Substitutions in an antibody Fv against a Salinibacter ruber XRE-family regulator

The target was a transcriptional regulator with an XRE-family helix-turn-helix domain, from Salinibacter ruber.

Target sequence: MPNPYDAGDYLSLEELGQLAKRRRREDGETQEDAAAALRVEQSNISRAESGRSNAKDVLFRLIRHYTELDVESEPHYRLVEK

Starting Fv, numbered sequentially along each chain: VH: QVQLVQSGAEVKKPGSSVKVSCKASGGTYYESISSWVRQAPGQGLEWMGWIRTSSGFTNYAQKFQGRVIITADESSNTAYMELNSLKSEDTAVYYCAKMFGSYRETDYGYIYEMLIIWGQGTMVTVSS VL: DIVLTQTPLSLPVSLGDQASISCRSSQSLENSEGQINLHWYLQKPGQSPKLLIYKVSNRASGVPDRFSGSGSGTDFTLKISRVEAEDLGVYFCSQRKGLPPVTFGAGTKLELK

Structure prediction before any mutation:
């Protein structure tokens, strides 16, 4: 069983998706259960748990639903070669 | 370590309402489902409904739909169950049961353990 | 609603006996994630239920290893290898396959002969 993550940790979208999926499964729930609770289609749950950028809103709702945590996004800027 | 303490016994008249509280203390764990289950004298266990406190999402057994309201107050770690339009058949001990997840660190990593903790029960007697 | 049928309803034993309690469900309890949310509780006289086994076979914290759970599909079993006085009471199974309702078996009373 991997580290359970705590408040203050930084996660990628993929890691957030894995966390949401793990906590949902630990609660004994299916993606269909999550979809009913959040009033979305099950495919949106699947995309969110996979860390897809176009499903971030659903992913953050899954984190709030299955944990005592919320997500803060911190912008960053990357230098690139010209 | 986690303890659930429920409000005290109540005697009610038919047609009235009762609201039972269930306060958790003694630890911090990730999101729990708070269930309410009753047991009439000499009978088995009957699930009434639950709330997921993080989201306020509720589900009620069809038998109680429209008569039961389950709520939670995260700031006080307390869940509530209100049962309206009481009948003599509602005489029972009312339990809260909360599900928690816990991780125990070992030399080989973390082990997930499910905790389901029950309160002491609240006797509600409905009589004229 | 998923019906859980426990047998026997009463199980008289002597201390030190092995005990076996059955819980049969009206449909498969395996959900779309391959999980089985079948749990076992013990309710001692005058007390609230306490969790013994969760998800078929996992002992709750502090539960002695003389308790074991097994099963799949619709048939589940709780075994006590050597009954002790503290094990007496009523045993319930419960299920939560998916969306509510959560349902319970009627109970099996483990009592002295």
């Amino acid at each position: 069983m991997p580290n359970p993550y705590d408040a203050g940790d930084y996660l990628s979208l993929e890691e957030l998706g894995q966390l949401a999926k793990r906590r949902r499964r630990e609660d004994g729930e299916t993606q269909e259960d999550a979809a009913a609770a959040l009033r979305v289609e099950q495919s949106n749950i699947s995309r969110a748990e996979s860390g897809r950028s176009n499903a971030k809103d659903v992913l953050f709702r899954l984190i709030r639903h299955y944990t005592e945590l919320d997500v803060e996004s911190e912008p960053h800027y990357r230098l690139v070669e010209k | 370590q986690v303890q659930l303490v429920q409000s005290g016994a109540e005697v009610k008249k038919p047609g009235s309402s009762v609201k039972v509280s269930c306060k958790a203390s003694g630890g911090t764990y990730y999101e729990s489902i708070s269930s309410w289950v009753r047991q009439a004298p000499g009978q088995g266990l009957e699930w009434m409904g639950w709330i997921r406190t993080s989201s306020g999402f509720t589900n009620y057994a069809q038998k109680f739909q429209g008569r039961v309201i389950i709520t939670a107050d995260e700031s006080s770690n307390t869940a509530y169950m209100e049962l309206n339009s009481l009948k003599s058949e509602d005489t029972a001990v009312y339990y809260c049961a909360k599900m928690f997840g816990s991780y125990r660190e070992t030399d080989y990593g973390y082990i997930y353990e499910m905790l389901i903790i029950w309160g002491q029960g609240t006797m509600v007697t409905v009589s004229s | 609603d998923i019906v859980l049928t426990q047998t026997p309803l009463s199980l008289p034993v002597s201390l030190g006996d092995q005990a076996s309690i059955s819980c049969r469900s009206s449909q498969s309890l395996e959900n779309s994630e391959g999980q089985i949310n079948l749990h076992w509780y013990l309710q001692k006289p005058g007390q609230s239920p306490k969790l013994l086994i969760y998800k078929v076979s996992n002992r709750a914290s502090g539960v002695p290893d003389r308790f074991s759970g097994s099963g799949s599909g619709t048939d589940f079993t709780l075994k006590i290898s050597r009954v002790e006085a503290e094990d007496l009471g009523v045993y319930f199974c419960s299920q939560r396959k998916g969306l509510p309702p959560v349902t319970f078996g009627a109970g099996t009373k483990l009592e002295l002969k």

All structures and effects on binding here are a model's best estimates, and none was measured.

Design 1. Light-chain S32H with Q35Y greatly weakened predicted binding relative to the starting design. Both sites lay in CDR-L1, where Ser32 had hydrogen-bonded to target Glu32 and Gln35 to the backbone of target Arg25. The rings may have disrupted these bonds, but the variant could not be placed reliably, and neither substitution could be singled out.

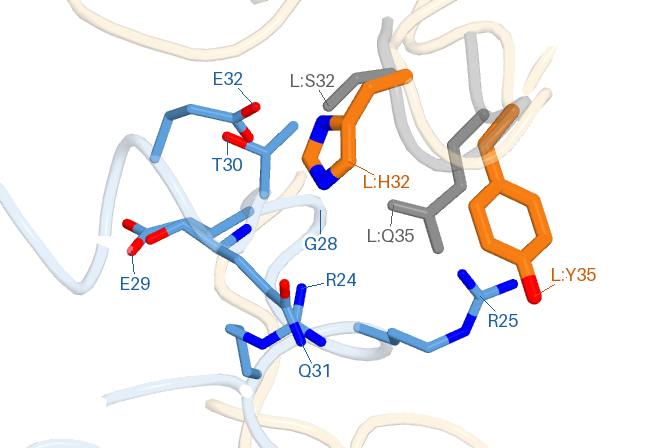
Light-chain S32H and Q35Y laid onto the earlier pose by target Arg25 and Glu32, with old side chains gray, new ones orange and target residues blue. Dashes in these pictures mark polar contacts in a single prediction; the discussion ignores those that don't recur across predictions.

Design 2. Per the model, heavy-chain S32P probably impaired recognition of the target severely. Ser32, in CDR-H1, had made no lasting target contact, so contacts did not explain why the complex became uncertain. Proline restricts the backbone and lacks an amide hydrogen, and it may have distorted the loop.

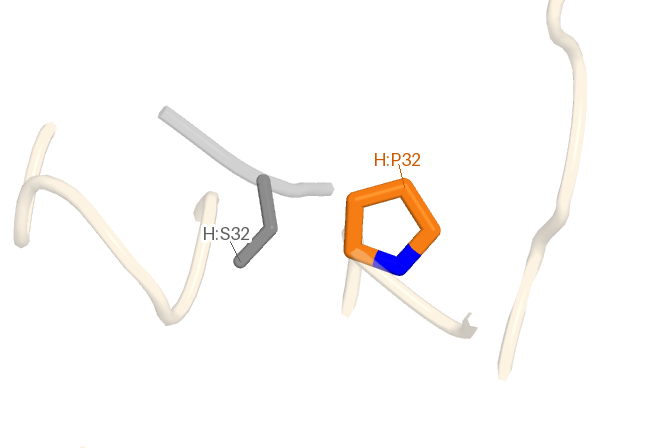
Heavy-chain S32P, with no target residue near enough to draw.

Design 3. Given heavy-chain W50K and light-chain Q35L, predicted binding dropped steeply. Trp50, in CDR-H2, had only grazed target Glu29, while leucine could not keep the hydrogen bond from Gln35 to the target's Arg25 backbone. No dependable complex emerged. Replacing a large aromatic with a charge may have unsettled the antibody's own packing, though the two effects were not separated.

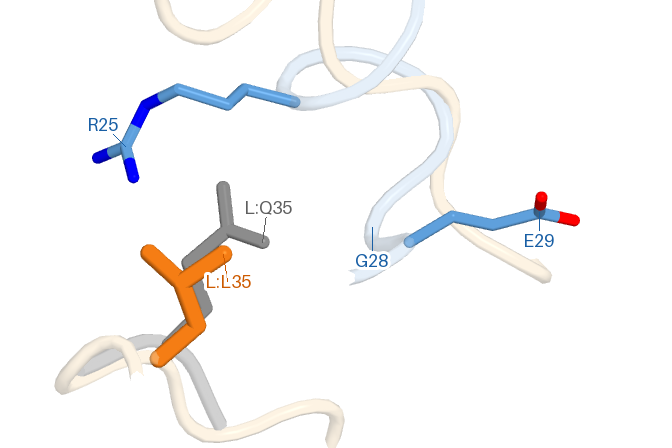
Light-chain Q35L laid onto the earlier pose, near target Arg25, Gly28 and Glu29.

Design 4. The computed verdict on heavy-chain Y112N with light-chain N31S was sharply reduced binding. Tyr112, in CDR-H3, had rested against target Glu26 and hydrogen-bonded to its backbone, and light-chain Asn31 had lain against target Thr30. Both replacements were smaller and plausibly fell short of those surfaces, but the model found no trustworthy arrangement to inspect.

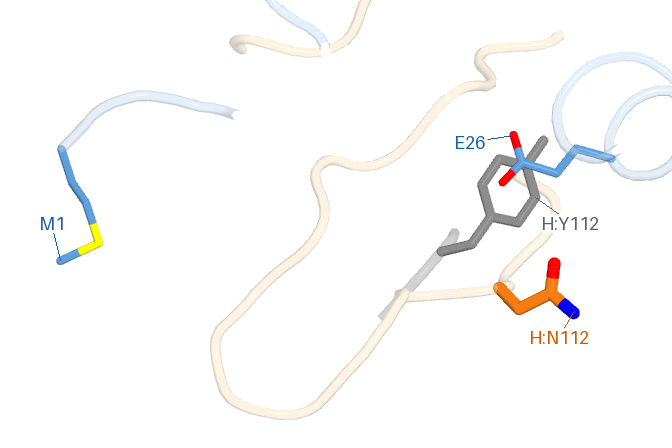
Heavy-chain Y112N, with target Met1 and Glu26.

Design 5. Heavy-chain Y103E on its own greatly weakened predicted binding. Tyr103, in CDR-H3, had packed against target Pro4 and Glu26 and hydrogen-bonded to the latter. The variant's position on the target was unresolved. Glutamate removed the ring and would have brought a negative charge toward Glu26, and either change could have been costly.

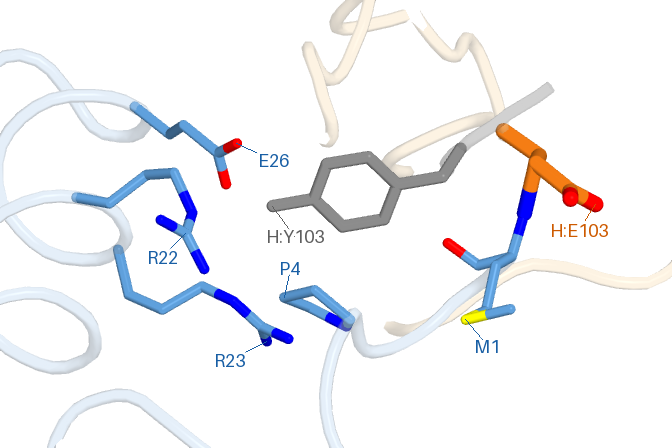
Heavy-chain Y103E, with target Pro4, Arg22, Arg23 and Glu26.

Design 6. According to the model, light-chain G98H probably left recognition intact. Gly98, in CDR-L3, had just brushed target Asp33, and histidine found no consistent partner. Heavy-chain Tyr30 also lost its packing against target Arg23, with little apparent cost. The substitution was not kept, and the starting sequence remained the best design so far.

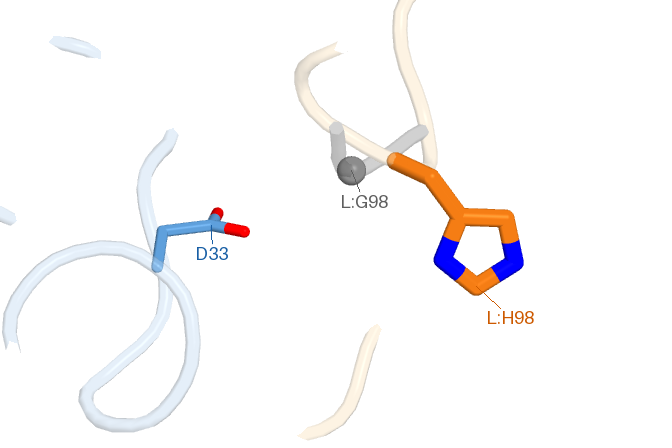
Light-chain G98H, with target Asp33.

Design 7. With heavy-chain E31D and light-chain R96K, predicted binding fell a long way, and the docking became unreliable. Heavy-chain Glu31 had hydrogen-bonded through its backbone to target Glu68, and Arg96, in CDR-L3, had formed a salt bridge with target Glu29. Both charges were preserved, so reach or geometry presumably mattered at one site or both. Lysine, for instance, lacks arginine's broad hydrogen-bonding group.

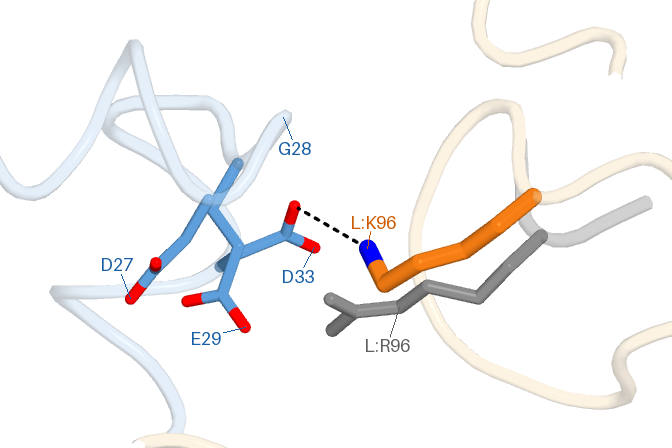
Light-chain R96K, with target Asp27, Gly28, Glu29 and Asp33.

Design 8. For heavy-chain Y110E with light-chain R96D, the prediction was much reduced binding. Tyr110, in CDR-H3, had packed against target Pro4 and shared a backbone hydrogen bond with target Met1. Aspartate at light-chain 96 would have turned the attraction to target Glu29 into repulsion. Either substitution could have contributed, and no credible complex was obtained.

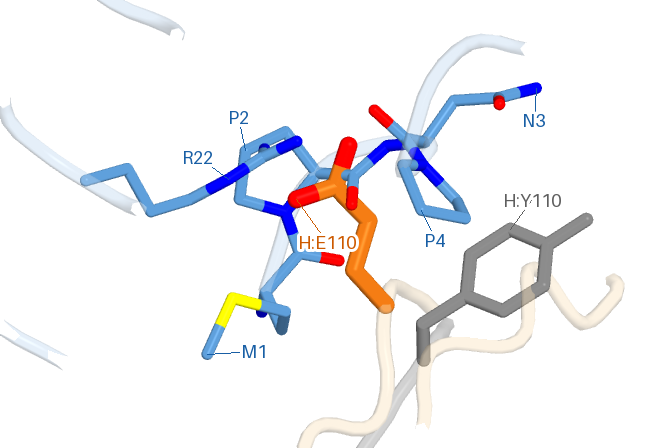
Heavy-chain Y110E laid onto the earlier pose, with target Met1 to Pro4 and Arg22.

Design 9. Heavy-chain Y112H with light-chain Q35M strengthened predicted binding. His112 still lay against target Glu26, without tyrosine's bond to its backbone. Met35 traded glutamine's hydrogen bond for packing along target Arg25, Gly28 and Glu29, and light-chain Glu33 exchanged a backbone hydrogen bond with target Arg25 for a bond to the backbone of target Gln31. Flexible methionine may have fitted this helix end well, although its share of the gain was not isolated. Both substitutions were carried forward in the best design so far.

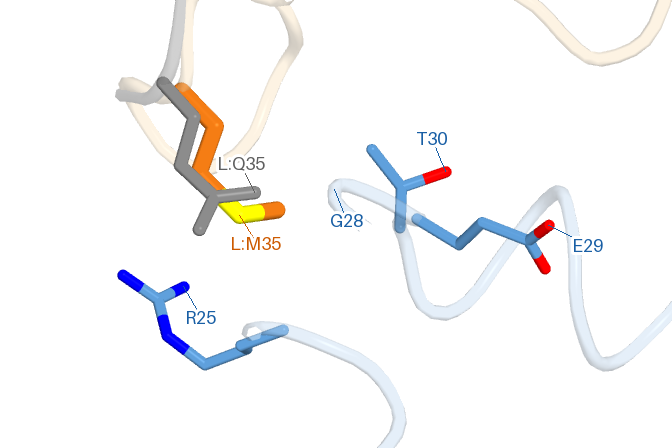
Light-chain Q35M, with target Arg25, Gly28, Glu29 and Thr30.

Design 10. Per the model, heavy-chain Y110D probably impaired recognition. In the best design so far, Tyr110 covered target Asn3 and Pro4, whereas aspartate held no stable contact. Heavy-chain Tyr103 also lost its hydrogen bond to target Glu26, and heavy-chain His112 moved from that residue to target Arg22. The ring at 110 therefore seemed to help position the rest of CDR-H3.

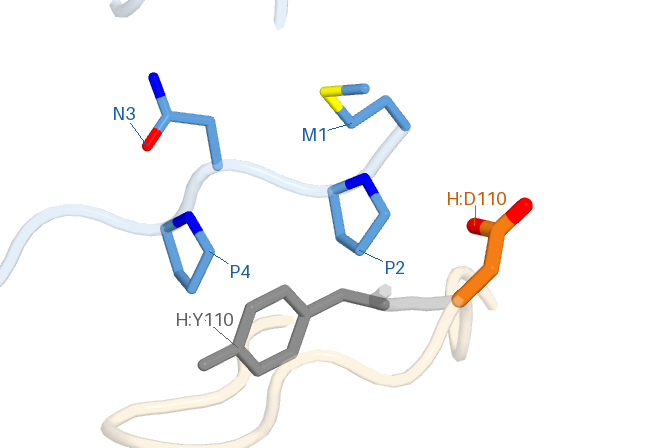
Heavy-chain Y110D, with target Met1, Pro2, Asn3 and Pro4.

Design 11. Given heavy-chain Y110F, predicted binding stayed about level. Phenylalanine covered target Asn3 and Pro4 as tyrosine had, and heavy-chain Tyr103 picked up a hydrogen bond to target Arg23. This suggested that the ring did the work and the hydroxyl was dispensable. Tyr110 was retained.

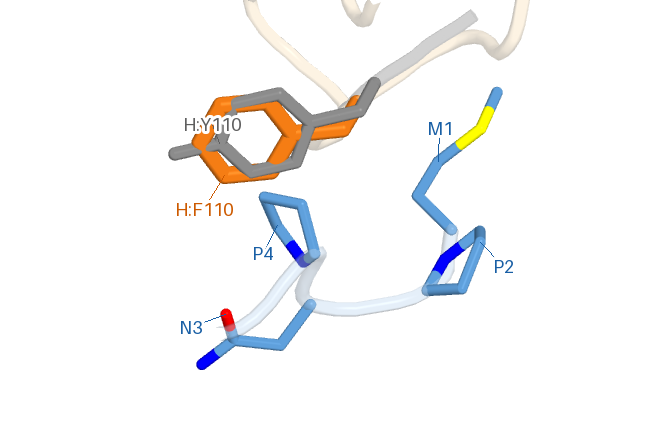
Heavy-chain Y110F, with target Met1 to Pro4.

Design 12. The model's verdict on heavy-chain Y103S with light-chain R96S was greatly reduced binding. Tyr103 had spanned target Pro2, Pro4 and Glu26, hydrogen-bonding to the last. Arg96 had packed and paired with target Glu29 and bonded to the backbone of target Asp27. Serine was probably too short for either role, though with no settled complex the loss could not be apportioned.

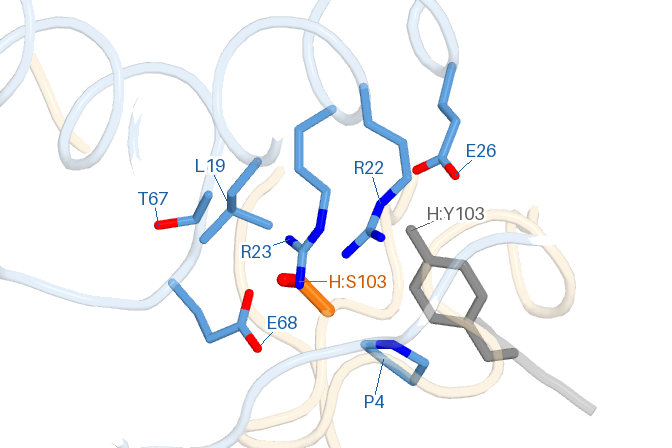
Heavy-chain Y103S laid onto the earlier pose, with target Pro4, Arg22, Arg23 and Glu26.

Design 13. Heavy-chain S32R strengthened predicted binding. Serine had scarcely reached target Asp27, whereas arginine formed salt bridges with both Glu26 and Asp27. That attraction apparently outweighed the nearby positive charge of target Arg23. Unlike the proline tried here, arginine offered reach and charge without locking the backbone. This became the best design so far.

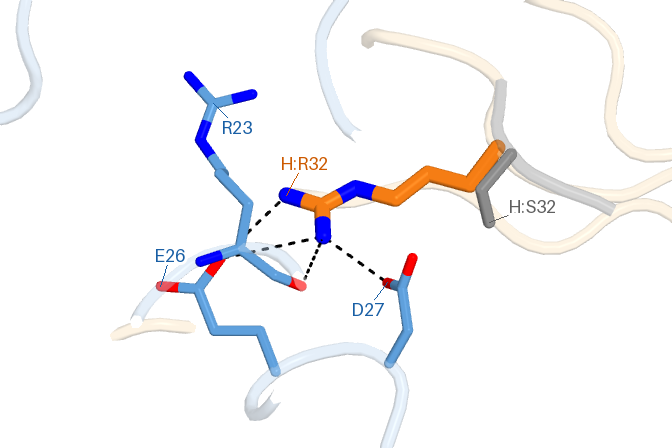
Heavy-chain S32R, with target Arg23, Glu26 and Asp27.

Design 14. In the model, heavy-chain Y110E, now without a partner substitution, probably impaired recognition. Glutamate gave up the packing on target Asn3 and Pro4 and gained nothing lasting. Heavy-chain Tyr103 stopped packing against target Pro4 and Glu26, and heavy-chain His112 also left Glu26. As with aspartate, an acid in place of the ring appeared to loosen the whole loop's hold.

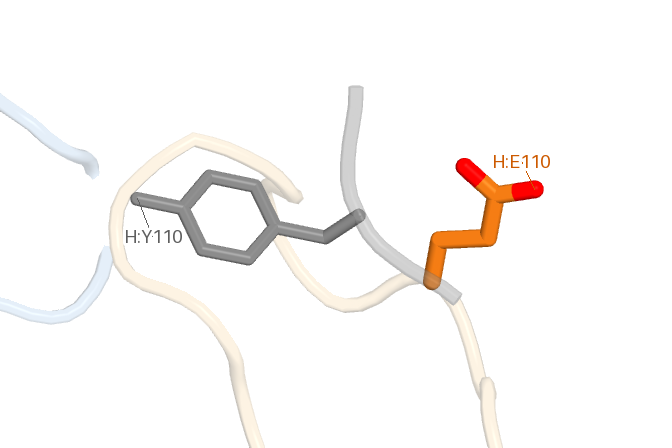
Heavy-chain Y110E, with the old binder laid onto the new pose and no target residue near enough to draw.

Design 15. With heavy-chain H112F and light-chain P100R, predicted binding rose. Phe112 packed against target Glu26 as histidine had, and neither residue at light-chain 100, in CDR-L3, engaged the target consistently. Light-chain Arg96 and Leu99 lost packing against target Glu29 and Asp33, respectively. The contacts did not explain the gain, although a less polar ring or added positive charge might have helped. Both substitutions joined the best design so far.

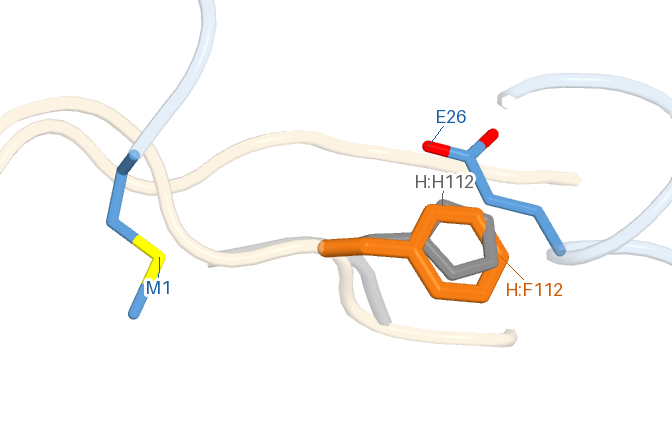
Heavy-chain H112F, with target Met1 and Glu26.

Design 16. The computed verdict on heavy-chain Y103Q with F112R was much reduced binding. Both rings had lain against target Glu26, and Tyr103 had also bonded to it and covered target Pro4. Gln103 merely skimmed target Asn3, and Arg112 found no steady partner despite its complementary charge. Light-chain Lys55 lost its bond to the target's Arg25 backbone, and heavy-chain Glu74 came near the like-charged target Glu68. Polar side chains seemed unable to replace this pair of rings.

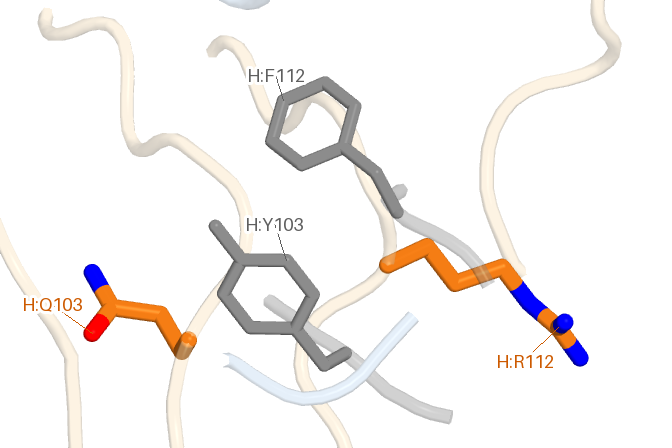
Heavy-chain Y103Q and F112R, with the old binder laid onto the new pose and no target residue near enough to draw.

Design 17. Heavy-chain F112H with light-chain M35Y weakened predicted binding. His112 kept the packing against target Glu26. Tyr35 covered target Arg25, Gly28 and Glu29 as methionine had and added a hydrogen bond to Arg25, but light-chain Lys55 lost its bond to that residue's backbone. The bulkier tyrosine or the return to histidine could have been responsible, and neither was kept.

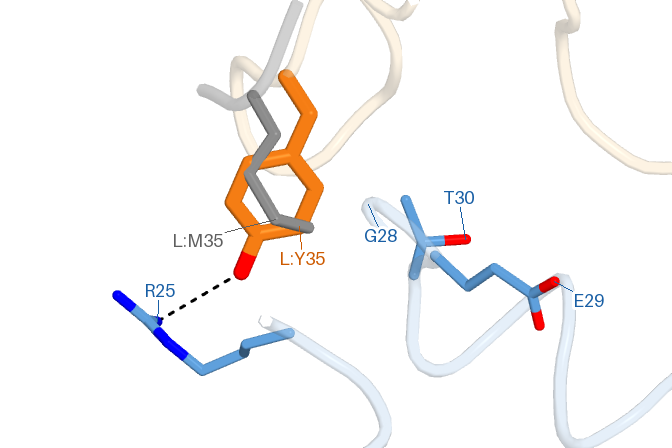
Light-chain M35Y, with target Arg25, Gly28, Glu29 and Thr30.

Design 15 was the best overall, with a confidently modelled interface and predicted binding far better than at the start. It differed from the starting Fv by heavy-chain S32R and Y112F and light-chain Q35M and P100R.

Final sequence: VH: QVQLVQSGAEVKKPGSSVKVSCKASGGTYYERISSWVRQAPGQGLEWMGWIRTSSGFTNYAQKFQGRVIITADESSNTAYMELNSLKSEDTAVYYCAKMFGSYRETDYGYIFEMLIIWGQGTMVTVSS VL: DIVLTQTPLSLPVSLGDQASISCRSSQSLENSEGMINLHWYLQKPGQSPKLLIYKVSNRASGVPDRFSGSGSGTDFTLKISRVEAEDLGVYFCSQRKGLRPVTFGAGTKLELK

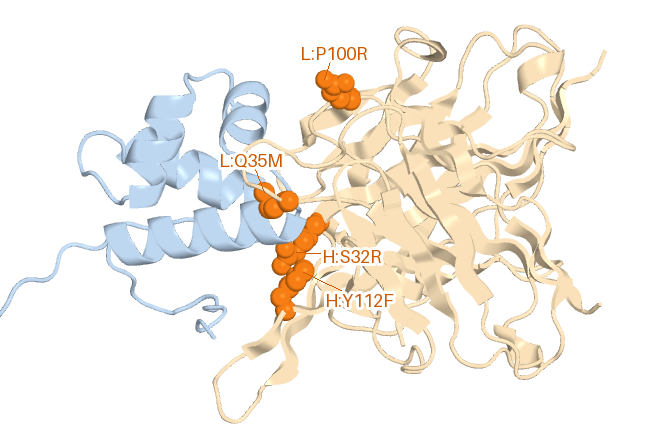
The whole final complex, with the target pale blue, the binder pale orange and the side chains that differ from the start as orange spheres.

The predictions favored a binder centred on the target's acidic Glu26, Asp27 and Glu29, where a helix runs into a loop. Arginines suited this patch: heavy-chain Arg32 paired with Glu26 and Asp27, heavy-chain Arg52 with Asp27 and Glu29, and light-chain Arg96 with Glu29. Light-chain Glu33 answered the target's basic Arg24 and Arg25, while heavy-chain Ser54, Ser55 and Phe57 gathered around target His65. Of these binder residues, only Arg32 had its benefit tested in isolation.

The predictions also favored aromatic rings in CDR-H3 over the target's N-terminus and Glu26: tyrosine at heavy-chain 103, tyrosine or phenylalanine at 110, and phenylalanine at 112. At light-chain 35, the best design packed methionine along target Arg25, Gly28 and Glu29, while leucine and tyrosine appeared only in paired substitutions that fared worse.

The model disfavored acids at heavy-chain 103 and 110 and proline at heavy-chain 32. Every design that replaced light-chain Arg96, or removed the ring at heavy-chain 112, was also predicted to bind far worse, though always alongside another substitution. Overall, the predictions favored adding positive charge where it could reach the acidic patch while leaving the aromatic packing in place.